The target is thioredoxin from Opitutaceae.

Target sequence: MESTSSLVSHATVADFASVALDASADRLVLVDFWAGWCGPCKAMSPVLDEIASTHPDTVKVVKVDVDSEQKLALDHGIRALPTLLLIKDRAVVKQLVGLQSAAAISEAVAAA

Starting nanobody, numbered sequentially along the chain like the target: EVQLVESGGGLVQAGGSLRLSCVASGIDISDGIIAWYRQPPGNERDWVATIHGFLTAYADSVKGRFTVSRDNAKNTLYLQMNSLEPEDTATYYCWDNDHDIWGQGTLVTVSS

In silico complex, binder last:
């Protein structure tokens, strides 16, 4: 799914406000905190790719590599990986900790 | 000499708790990737949990029941195990990714 990877944005501390918070005015933003040493993070990646490709007008996926962006993870209280934050109108409305199924993520998205 | 020494294993009833320790000597584990693995009797060694800095990740089978932590002043890794089940019976090992060093293991037996 070549288009899926181009629809997934990656954030740093420098651009997080723009790519995640500002964007959350128009779409529900799913922020995925992950690391290369995190097996469950890798398992969740295809689920997030599918969501990005299926709902491009209503959902945006933003990924944060916490090895590169430790301050960003700390500022959002992230302690366990993976963690998925759902952001709407610049506010965190839901936090999902650990590996999540497509159904669990879809339910959380619908309820936001 | 470089070594990791696990302790805290023992016999515990199902539903009980144990706290394992892994003391590092000859290396500094404070900023590296360090993990707990376990080997059930007659089985392969399975990943349990990893810590890198303040960030953690857990295998699905232990999520919500086990907590990994690190005391950098004591150069010690911990695994708090709650709500233990007979399936948690295993020899538990700590592993330092950066130096590829394993401890000798500590046996945990959970009786039903």
């Amino acid at each position: 799914m070549e288009s899926t990877s181009s629809l997934v944005s990656h954030a740093t501390v420098a651009d997080f406000a723009s790519v995640a918070l500002d964007a959350s005015a128009d779409r529900l933003v799913l922020v995925d905190f992950w690391a290369g040493w995190c097996g469950p993070c890798k398992a969740m990646s295809p689920v997030l790719d599918e969501i990005a490709s299926t709902h491009p007008d209503t959902v945006k996926v933003v990924k944060v590599d916490v090895d590169s962006e430790q301050k960003l993870a700390l500022d959002h209280g992230i302690r366990a990986l993976p963690t998925l934050l759902l952001i709407k109108d610049r506010a965190v409305v839901k936090q999902l900790v650990g590996l999540q199924s497509a159904a669990a993520i879809s339910e959380a998205v619908a309820a936001a | 000499e470089v070594q990791l020494v696990e302790s805290g294993g023992g016999l515990v009833q199902a539903g009980g708790s144990l706290r394992l320790s892994c003391v590092a000597s000859g290396i500094d584990i404070s900023d590296g990737i360090i993990a707990w693995y376990r080997q059930p009797p007659g089985n392969e060694r399975d990943w349990v949990a990893t810590i890198h800095g303040f960030l953690t990740a857990y295998a699905d089978s232990v999520k919500g029941r086990f907590t990994v932590s690190r005391d950098n002043a004591k150069n010690t890794l911990y695994l708090q195990m709650n709500s233990l089940e007979p399936e948690d019976t295993a020899t538990y090992y700590c592993w330092d990714n950066d130096h590829d060093i394993w401890g000798q293991g500590t046996l945990v037996t959970v009786s039903s």

Every structure and outcome here is a computer's prediction about the interface, and none is a laboratory measurement.

## Candidate 1: Leu55Asp

Swapping Leu55 for aspartate in the binder's CDR2 loop reduces predicted binding. A greasy side chain gives way to a short, negatively charged one, but neither version has a reliable placement on the target, so no contact can explain the drop. The starting sequence remains the working design.

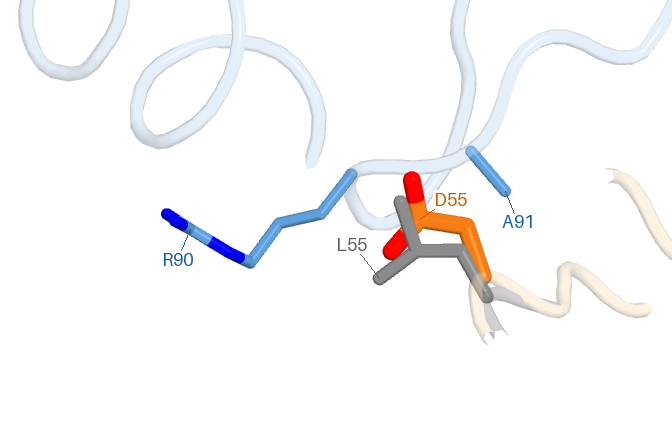
Leu55Asp near target Arg90 and Ala91, with the old binder laid onto the new pose, the old side chain gray, the new one orange and target residues blue. The close-ups each come from a single predicted structure, whose polar contacts are dashed; some don't hold up in repeat predictions, and the text doesn't count them.

## Candidate 2: Thr56Asp

With Thr56Asp, one step along CDR2, computed binding goes down. The swap replaces a neutral hydroxyl side chain with a charged one. The binder's position is uncertain both before and after, leaving the cause open, and Thr56 stays.

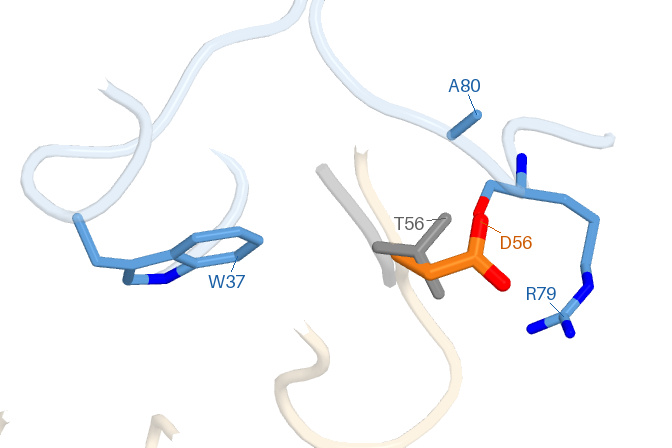
Thr56Asp with target Trp37, Arg79 and Ala80.

## Candidate 3: Phe54Leu

Phe54Leu, also in CDR2, is inferior by the score. Leucine keeps the position hydrophobic but gives up the flat aromatic ring. Without a dependable pose, there is no telling what that ring touches, and the working design keeps it.

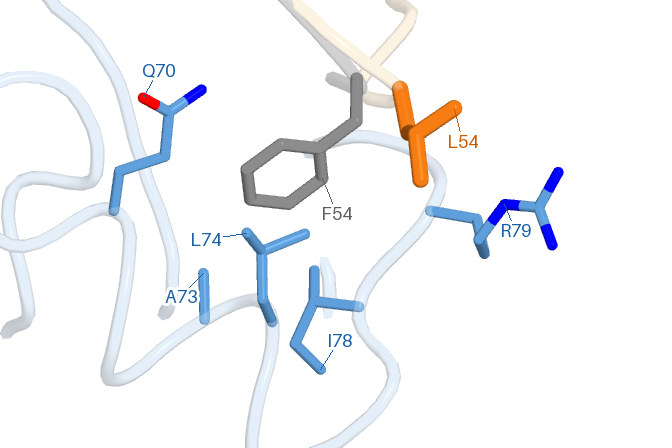
Phe54Leu with target Gln70, Ala73, Leu74, Ile78 and Arg79.

## Candidate 4: Thr50Glu

Thr50Glu, at the start of CDR2, leaves predicted binding essentially unchanged. The longer, acidic side chain is not adopted. Since neither version docks convincingly, the tie says little about what this position would tolerate in a formed interface.

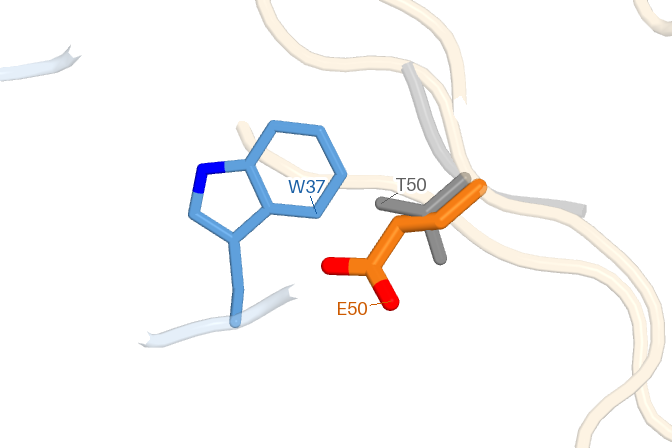
Thr50Glu with target Trp37.

## Candidate 5: His52Lys

The CDR2 swap His52Lys is predicted to make the binder hold much more tightly. A well-defined pose now appears, in which Lys52 lies against the target's Trp37 and forms a salt bridge with its Asp67. Both are loop residues, and Trp37 directly precedes thioredoxin's Cys-Gly-Pro-Cys active-site motif.

Lysine suits this pair because its hydrocarbon stem can rest on a tryptophan ring while its positive tip reaches a carboxylate. Histidine is shorter and usually uncharged, so the new charge pairing probably anchors the binder. This candidate becomes the working design.

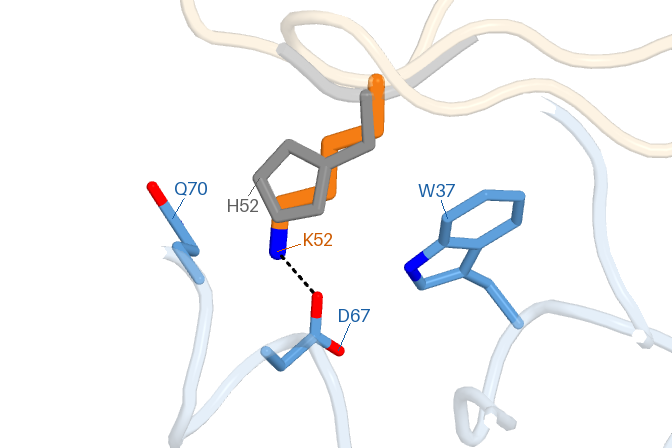
His52Lys with target Trp37, Asp67 and Gln70.

## Candidate 6: Phe54Glu

Phe54Glu is predicted to destabilize the complex. In the working design, Phe54 rests on Ala73 and Leu74 of a target helix. Glutamate gives up those contacts and forms a salt bridge with the target's Arg79 instead. A charge pair is not automatically a gain, and this one apparently fails to repay the lost nonpolar packing. Phe54 is retained.

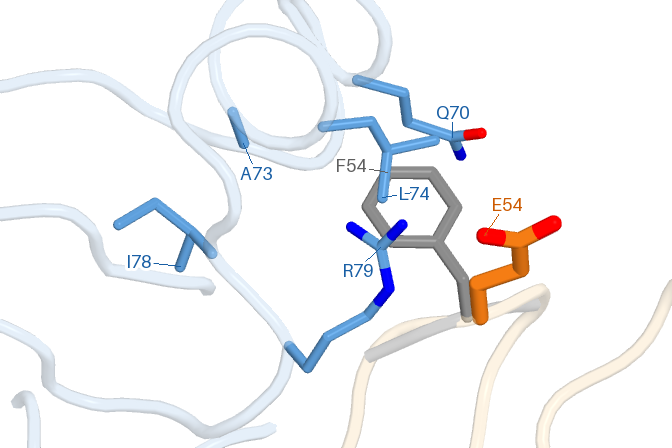
Phe54Glu with target Gln70, Ala73, Leu74, Ile78 and Arg79.

## Candidate 7: Ile33Leu and Ile34Met

When Ile33Leu and Ile34Met are made together in CDR1, predicted binding is improved. Leu33 sits against the target's Trp37, as Ile33 did, and position 34 has no consistent target contact in either form.

Leucine might fit the ring better, or methionine might alter how the loop is supported, but the contacts do not explain the gain and neither swap can be credited alone. Both enter the working design.

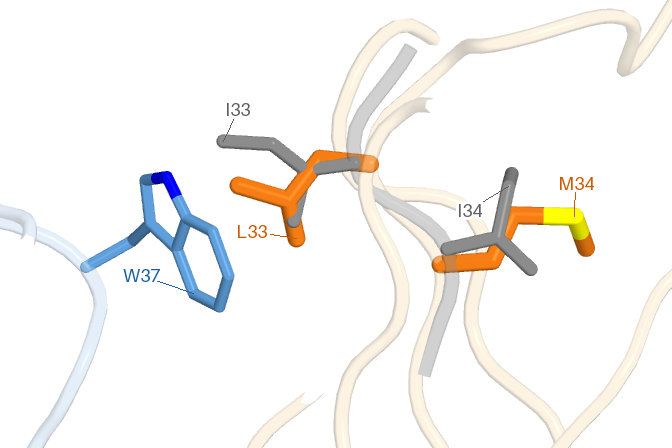
Ile33Leu and Ile34Met with target Trp37.

## Candidate 8: Lys52His

Restoring the original residue with Lys52His sends computed binding sharply down. Histidine still leans on the target's Trp37 and makes hydrogen bonds to both Trp37 and Asp67, but the salt bridge is gone. Hydrogen bonds seem a poor substitute for a full positive charge beside Asp67, even with the revised CDR1 in place. Lys52 stays.

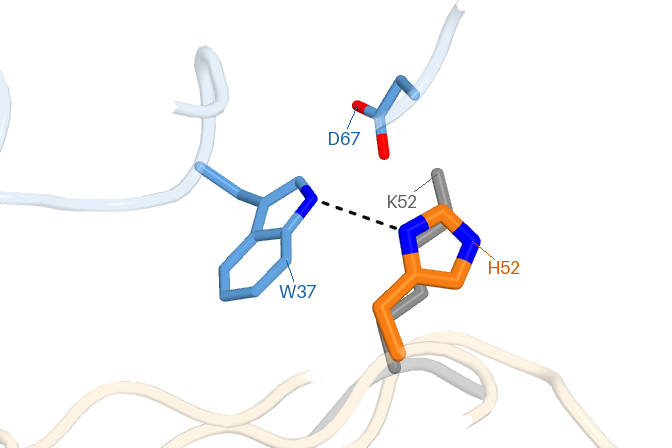
Lys52His with target Trp37 and Asp67.

## Candidate 9: Leu55Phe

Leu55Phe in CDR2 is predicted to stabilize the complex. Leucine already touches the target's Trp37, Val66, Ile78 and Arg79. Phenylalanine keeps these neighbors and also reaches Gln70, Ala73 and Leu74 on the helix, along with Leu81 in a loop.

These residues outline a largely hydrophobic pocket, which the bigger ring probably fills more completely. That appears to outweigh the loss of a hydrogen bond from the binder's Thr56 to the backbone of target Arg79. Phe55 joins the working design.

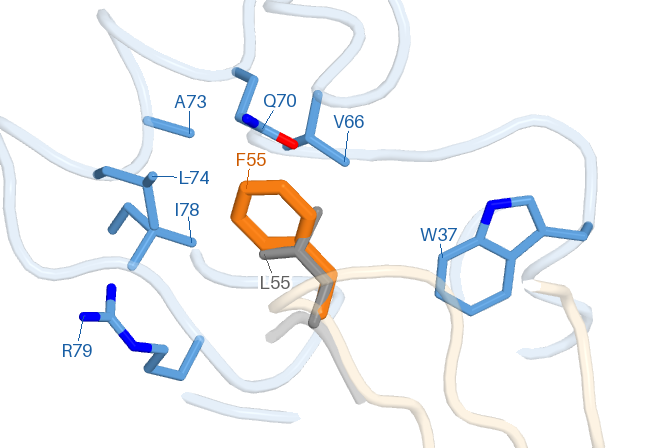
Leu55Phe with target Trp37, Val66, Gln70, Ala73, Leu74, Ile78 and Arg79.

## Candidate 10: Phe54His

With Phe54His, predicted binding is about the same. Phe54 now lies against the target's Gln70 and Leu74, and histidine keeps only the Leu74 contact. Set beside the declines with leucine and glutamate in earlier backgrounds, this suggests that a flat ring matters more here than hydrophobicity alone. The swap offers no advantage, so Phe54 remains.

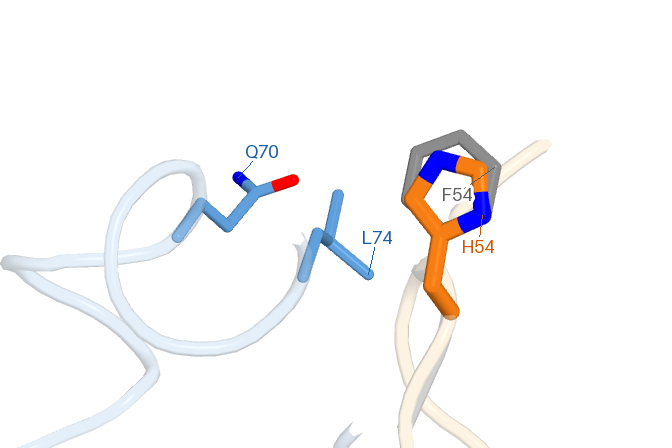
Phe54His with target Gln70 and Leu74.

## Candidate 11: Leu33Gly

The binder carrying Leu33Gly in CDR1 is predicted to bind more weakly. Leucine covers part of the target's Trp37, whereas glycine has no side chain and makes no lasting contact. The lost packing is the likely cost, and glycine may also loosen the loop. The working design keeps Leu33.

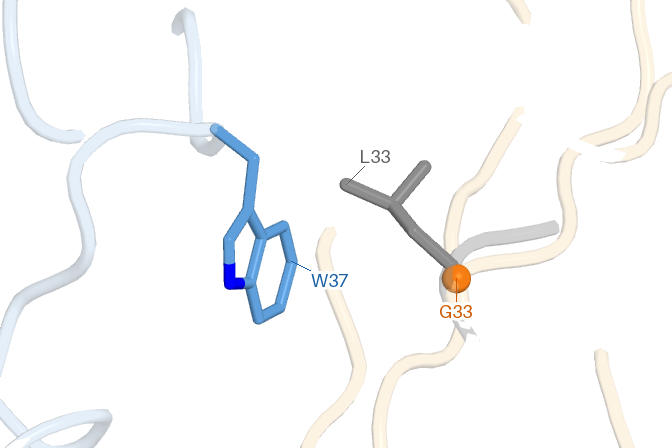
Leu33Gly with target Trp37.

## Candidate 12: Lys52Val

Lys52Val is far inferior by the score. Lysine presses against the target's Trp37 and Asp67 and pairs with the aspartate's charge, while the valine version has no trustworthy pose at all. Short, branched and neutral, valine offers neither the reach nor the charge that seem to hold this site together. It is set aside.

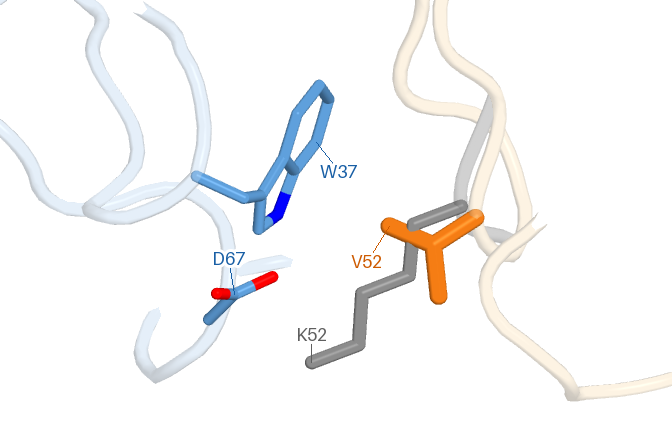
Lys52Val laid onto the earlier design's pose, with target Trp37 and Asp67.

## Candidate 13: Lys52Glu and Thr56Trp

Combining Lys52Glu with Thr56Trp in CDR2 greatly reduces predicted binding. In the working design, Lys52 pairs with the target's Asp67, and Thr56 still makes backbone-to-backbone hydrogen bonds with the target's Arg79 and Leu81. After the swaps, the binder cannot be placed with confidence.

Glutamate would put a negative charge beside Asp67, and bulky tryptophan might disturb the close approach of the two backbones. Losing lysine is very costly by itself in other candidates, so the effect of Trp56 cannot be separated out. Neither swap is kept.

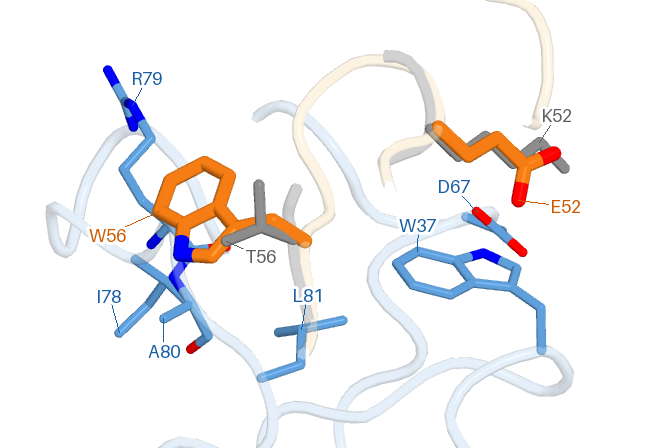
Lys52Glu and Thr56Trp laid onto the earlier design's pose, with target Trp37, Asp67, Ile78, Arg79, Ala80 and Leu81.

## Candidate 14: Phe55Tyr

Phe55Tyr adds only a hydroxyl group, yet computed binding goes down steeply. Tyrosine still meets the target's Trp37, Val66, Ala73, Ile78, Arg79 and Leu81, but no longer Gln70 or Leu74. The neighboring binder residue, Phe54, also loses touch with Gln70.

The pocket probably has neither room nor a good partner for the hydroxyl, which could push this part of CDR2 away from the helix. Phe55 stays in the working design.

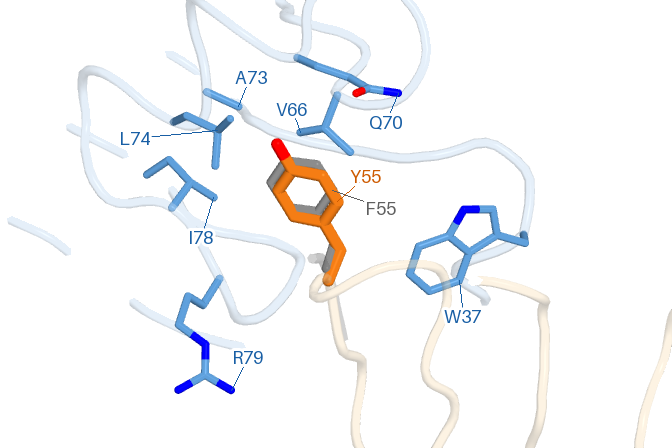
Phe55Tyr with target Trp37, Val66, Gln70, Ala73, Leu74, Ile78 and Arg79.

## Candidate 15: Tyr58Ile

After Tyr58Ile in CDR2, computed binding holds roughly level. Tyrosine only grazes the target's Pro40, Ala80 and Leu81, and isoleucine brushes Pro40 and Leu81. The binder's Asp60 gains a contact with target Leu99, with no evident net benefit. Position 58 seems peripheral enough to accept either shape, and the working design retains tyrosine.

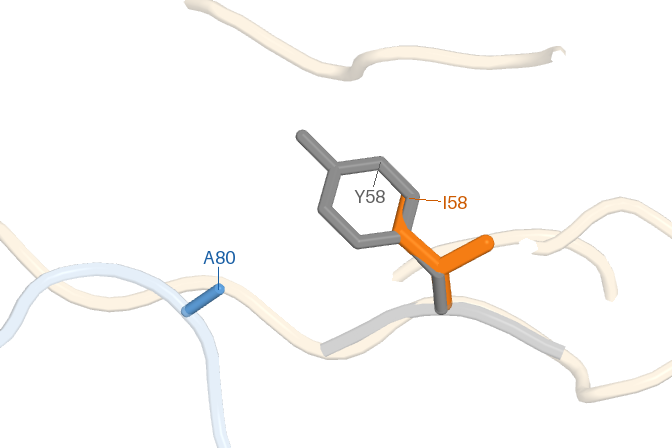
Tyr58Ile with target Ala80.

## Candidate 16: Lys52Ile

Lys52Ile is predicted to destabilize the complex severely. The lysine's contacts with target Trp37 and Asp67 give way to an unresolved pose. Isoleucine has more hydrocarbon than valine to offer the tryptophan, but it is just as unable to form a salt bridge. This again points to the charge pairing, and Lys52 is preserved.

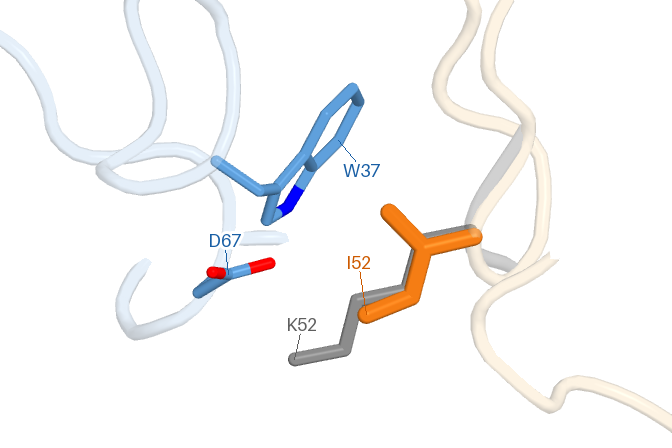
Lys52Ile laid onto the earlier design's pose, with target Trp37 and Asp67.

## Candidate 17: Phe54Leu and Ala57Phe

With Phe54Leu and Ala57Phe together in CDR2, the nanobody is predicted to bind far more weakly. Before the swaps, Phe54 covers the target's Gln70 and Leu74, and Ala57 tucks against its Cys38. Afterward, no credible pose remains.

A phenyl ring may be too large for the space beside Cys38. However, Phe54Leu was already unfavorable in the starting sequence, so the blame cannot be assigned to position 57 alone. Both swaps are dropped.

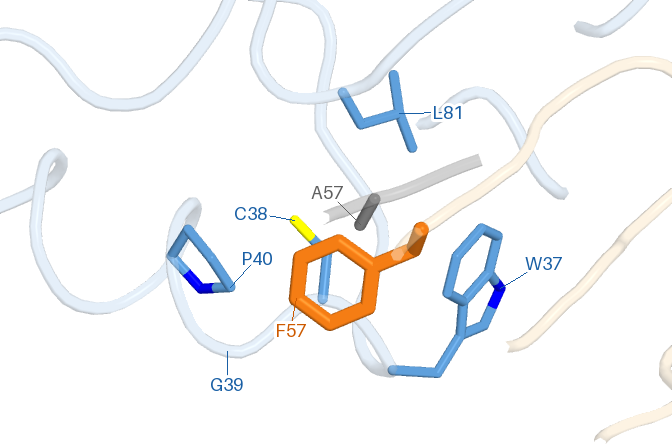
Ala57Phe with target Trp37, Cys38, Gly39, Pro40 and Leu81.

## Candidate 18: Thr50Ile

Thr50Ile in CDR2 is inferior to the working design by the score. Both side chains rest against the target's Trp37, so the contacts alone do not explain the decline. Isoleucine keeps threonine's branching but is larger and lacks the hydroxyl, and either difference might matter. Thr50 stays.

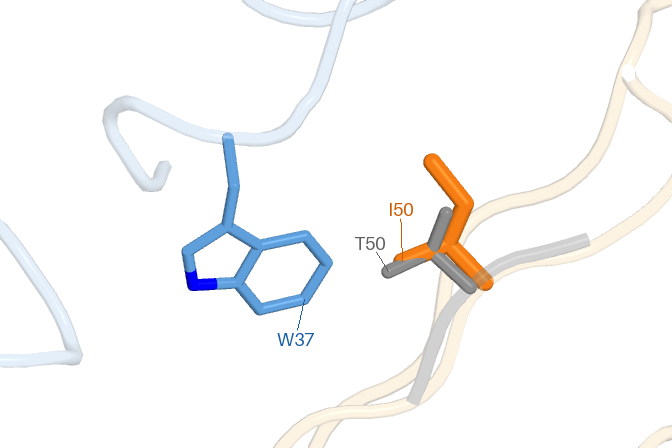
Thr50Ile with target Trp37.

## Candidate 19: Thr50Leu

With Thr50Leu, predicted binding is strongly reduced. Leucine also touches the target's Trp37, so again there is no missing contact to blame. It branches farther from the backbone than isoleucine and may crowd the tryptophan more. Extra hydrophobic bulk seems unwelcome here, and the earlier tie with glutamate, which came without a settled pose, does not test that idea. Thr50 is kept.

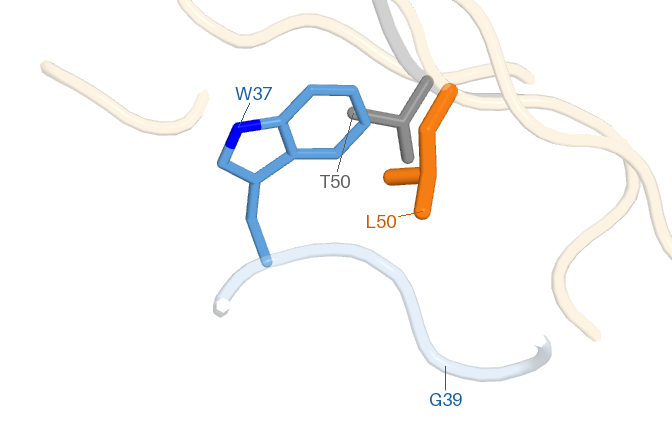
Thr50Leu with target Trp37 and Gly39.

## The resulting design

The best design overall is candidate 9, which carries Ile33Leu, Ile34Met, His52Lys and Leu55Phe. It has a confidently modelled interface and is predicted to bind far more tightly than the starting nanobody.

Final sequence: EVQLVESGGGLVQAGGSLRLSCVASGIDISDGLMAWYRQPPGNERDWVATIKGFFTAYADSVKGRFTVSRDNAKNTLYLQMNSLEPEDTATYYCWDNDHDIWGQGTLVTVSS

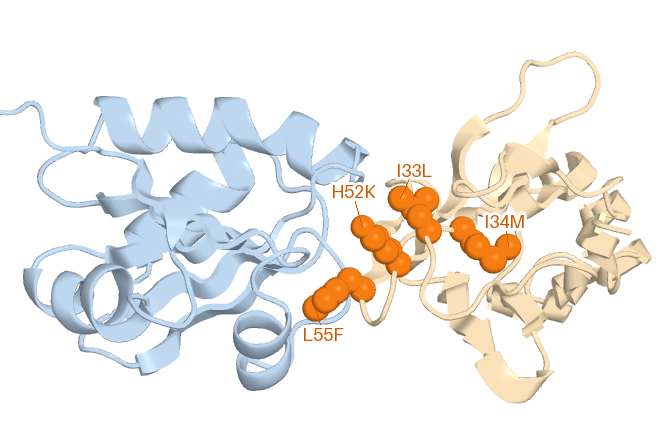
The whole final complex, with the target pale blue, the binder pale orange and the side chains that differ from the start as orange spheres.

## What this target wants

The predictions favor an interface carried mainly by CDR2, especially positions 52 and 55. Position 52 calls for a long, positive side chain that can lie along the target's Trp37 and pair with Asp67, and only lysine does so among the residues tried. Position 55 calls for a nonpolar ring in the pocket lined by the target's Trp37, Val66, Ala73, Leu74, Ile78 and Leu81. Phenylalanine is preferred there to leucine, and strongly to tyrosine.

Around these anchors, the predictions favor a flat ring at binder position 54 against target Leu74, with phenylalanine and histidine about equal. Target Trp37 is best flanked by a hydrophobic side chain at 33, leucine in company with Met34, and by a compact threonine at 50. The binder's Thr56 pairs its backbone with target Arg79 and Leu81, while Ala57 fits against Cys38, though their side-chain needs are less well tested. Position 58 appears more permissive. In the framework, Trp47 rests on target Pro40 and Lys63 hydrogen-bonds to the backbone of target Leu99, but neither is varied.

The computed outcomes argue against removing the positive charge at 52, placing a hydroxyl or an acid at 55, giving up the ring at 54, stripping the side chain from 33, or enlarging 50 with a branched hydrophobic residue.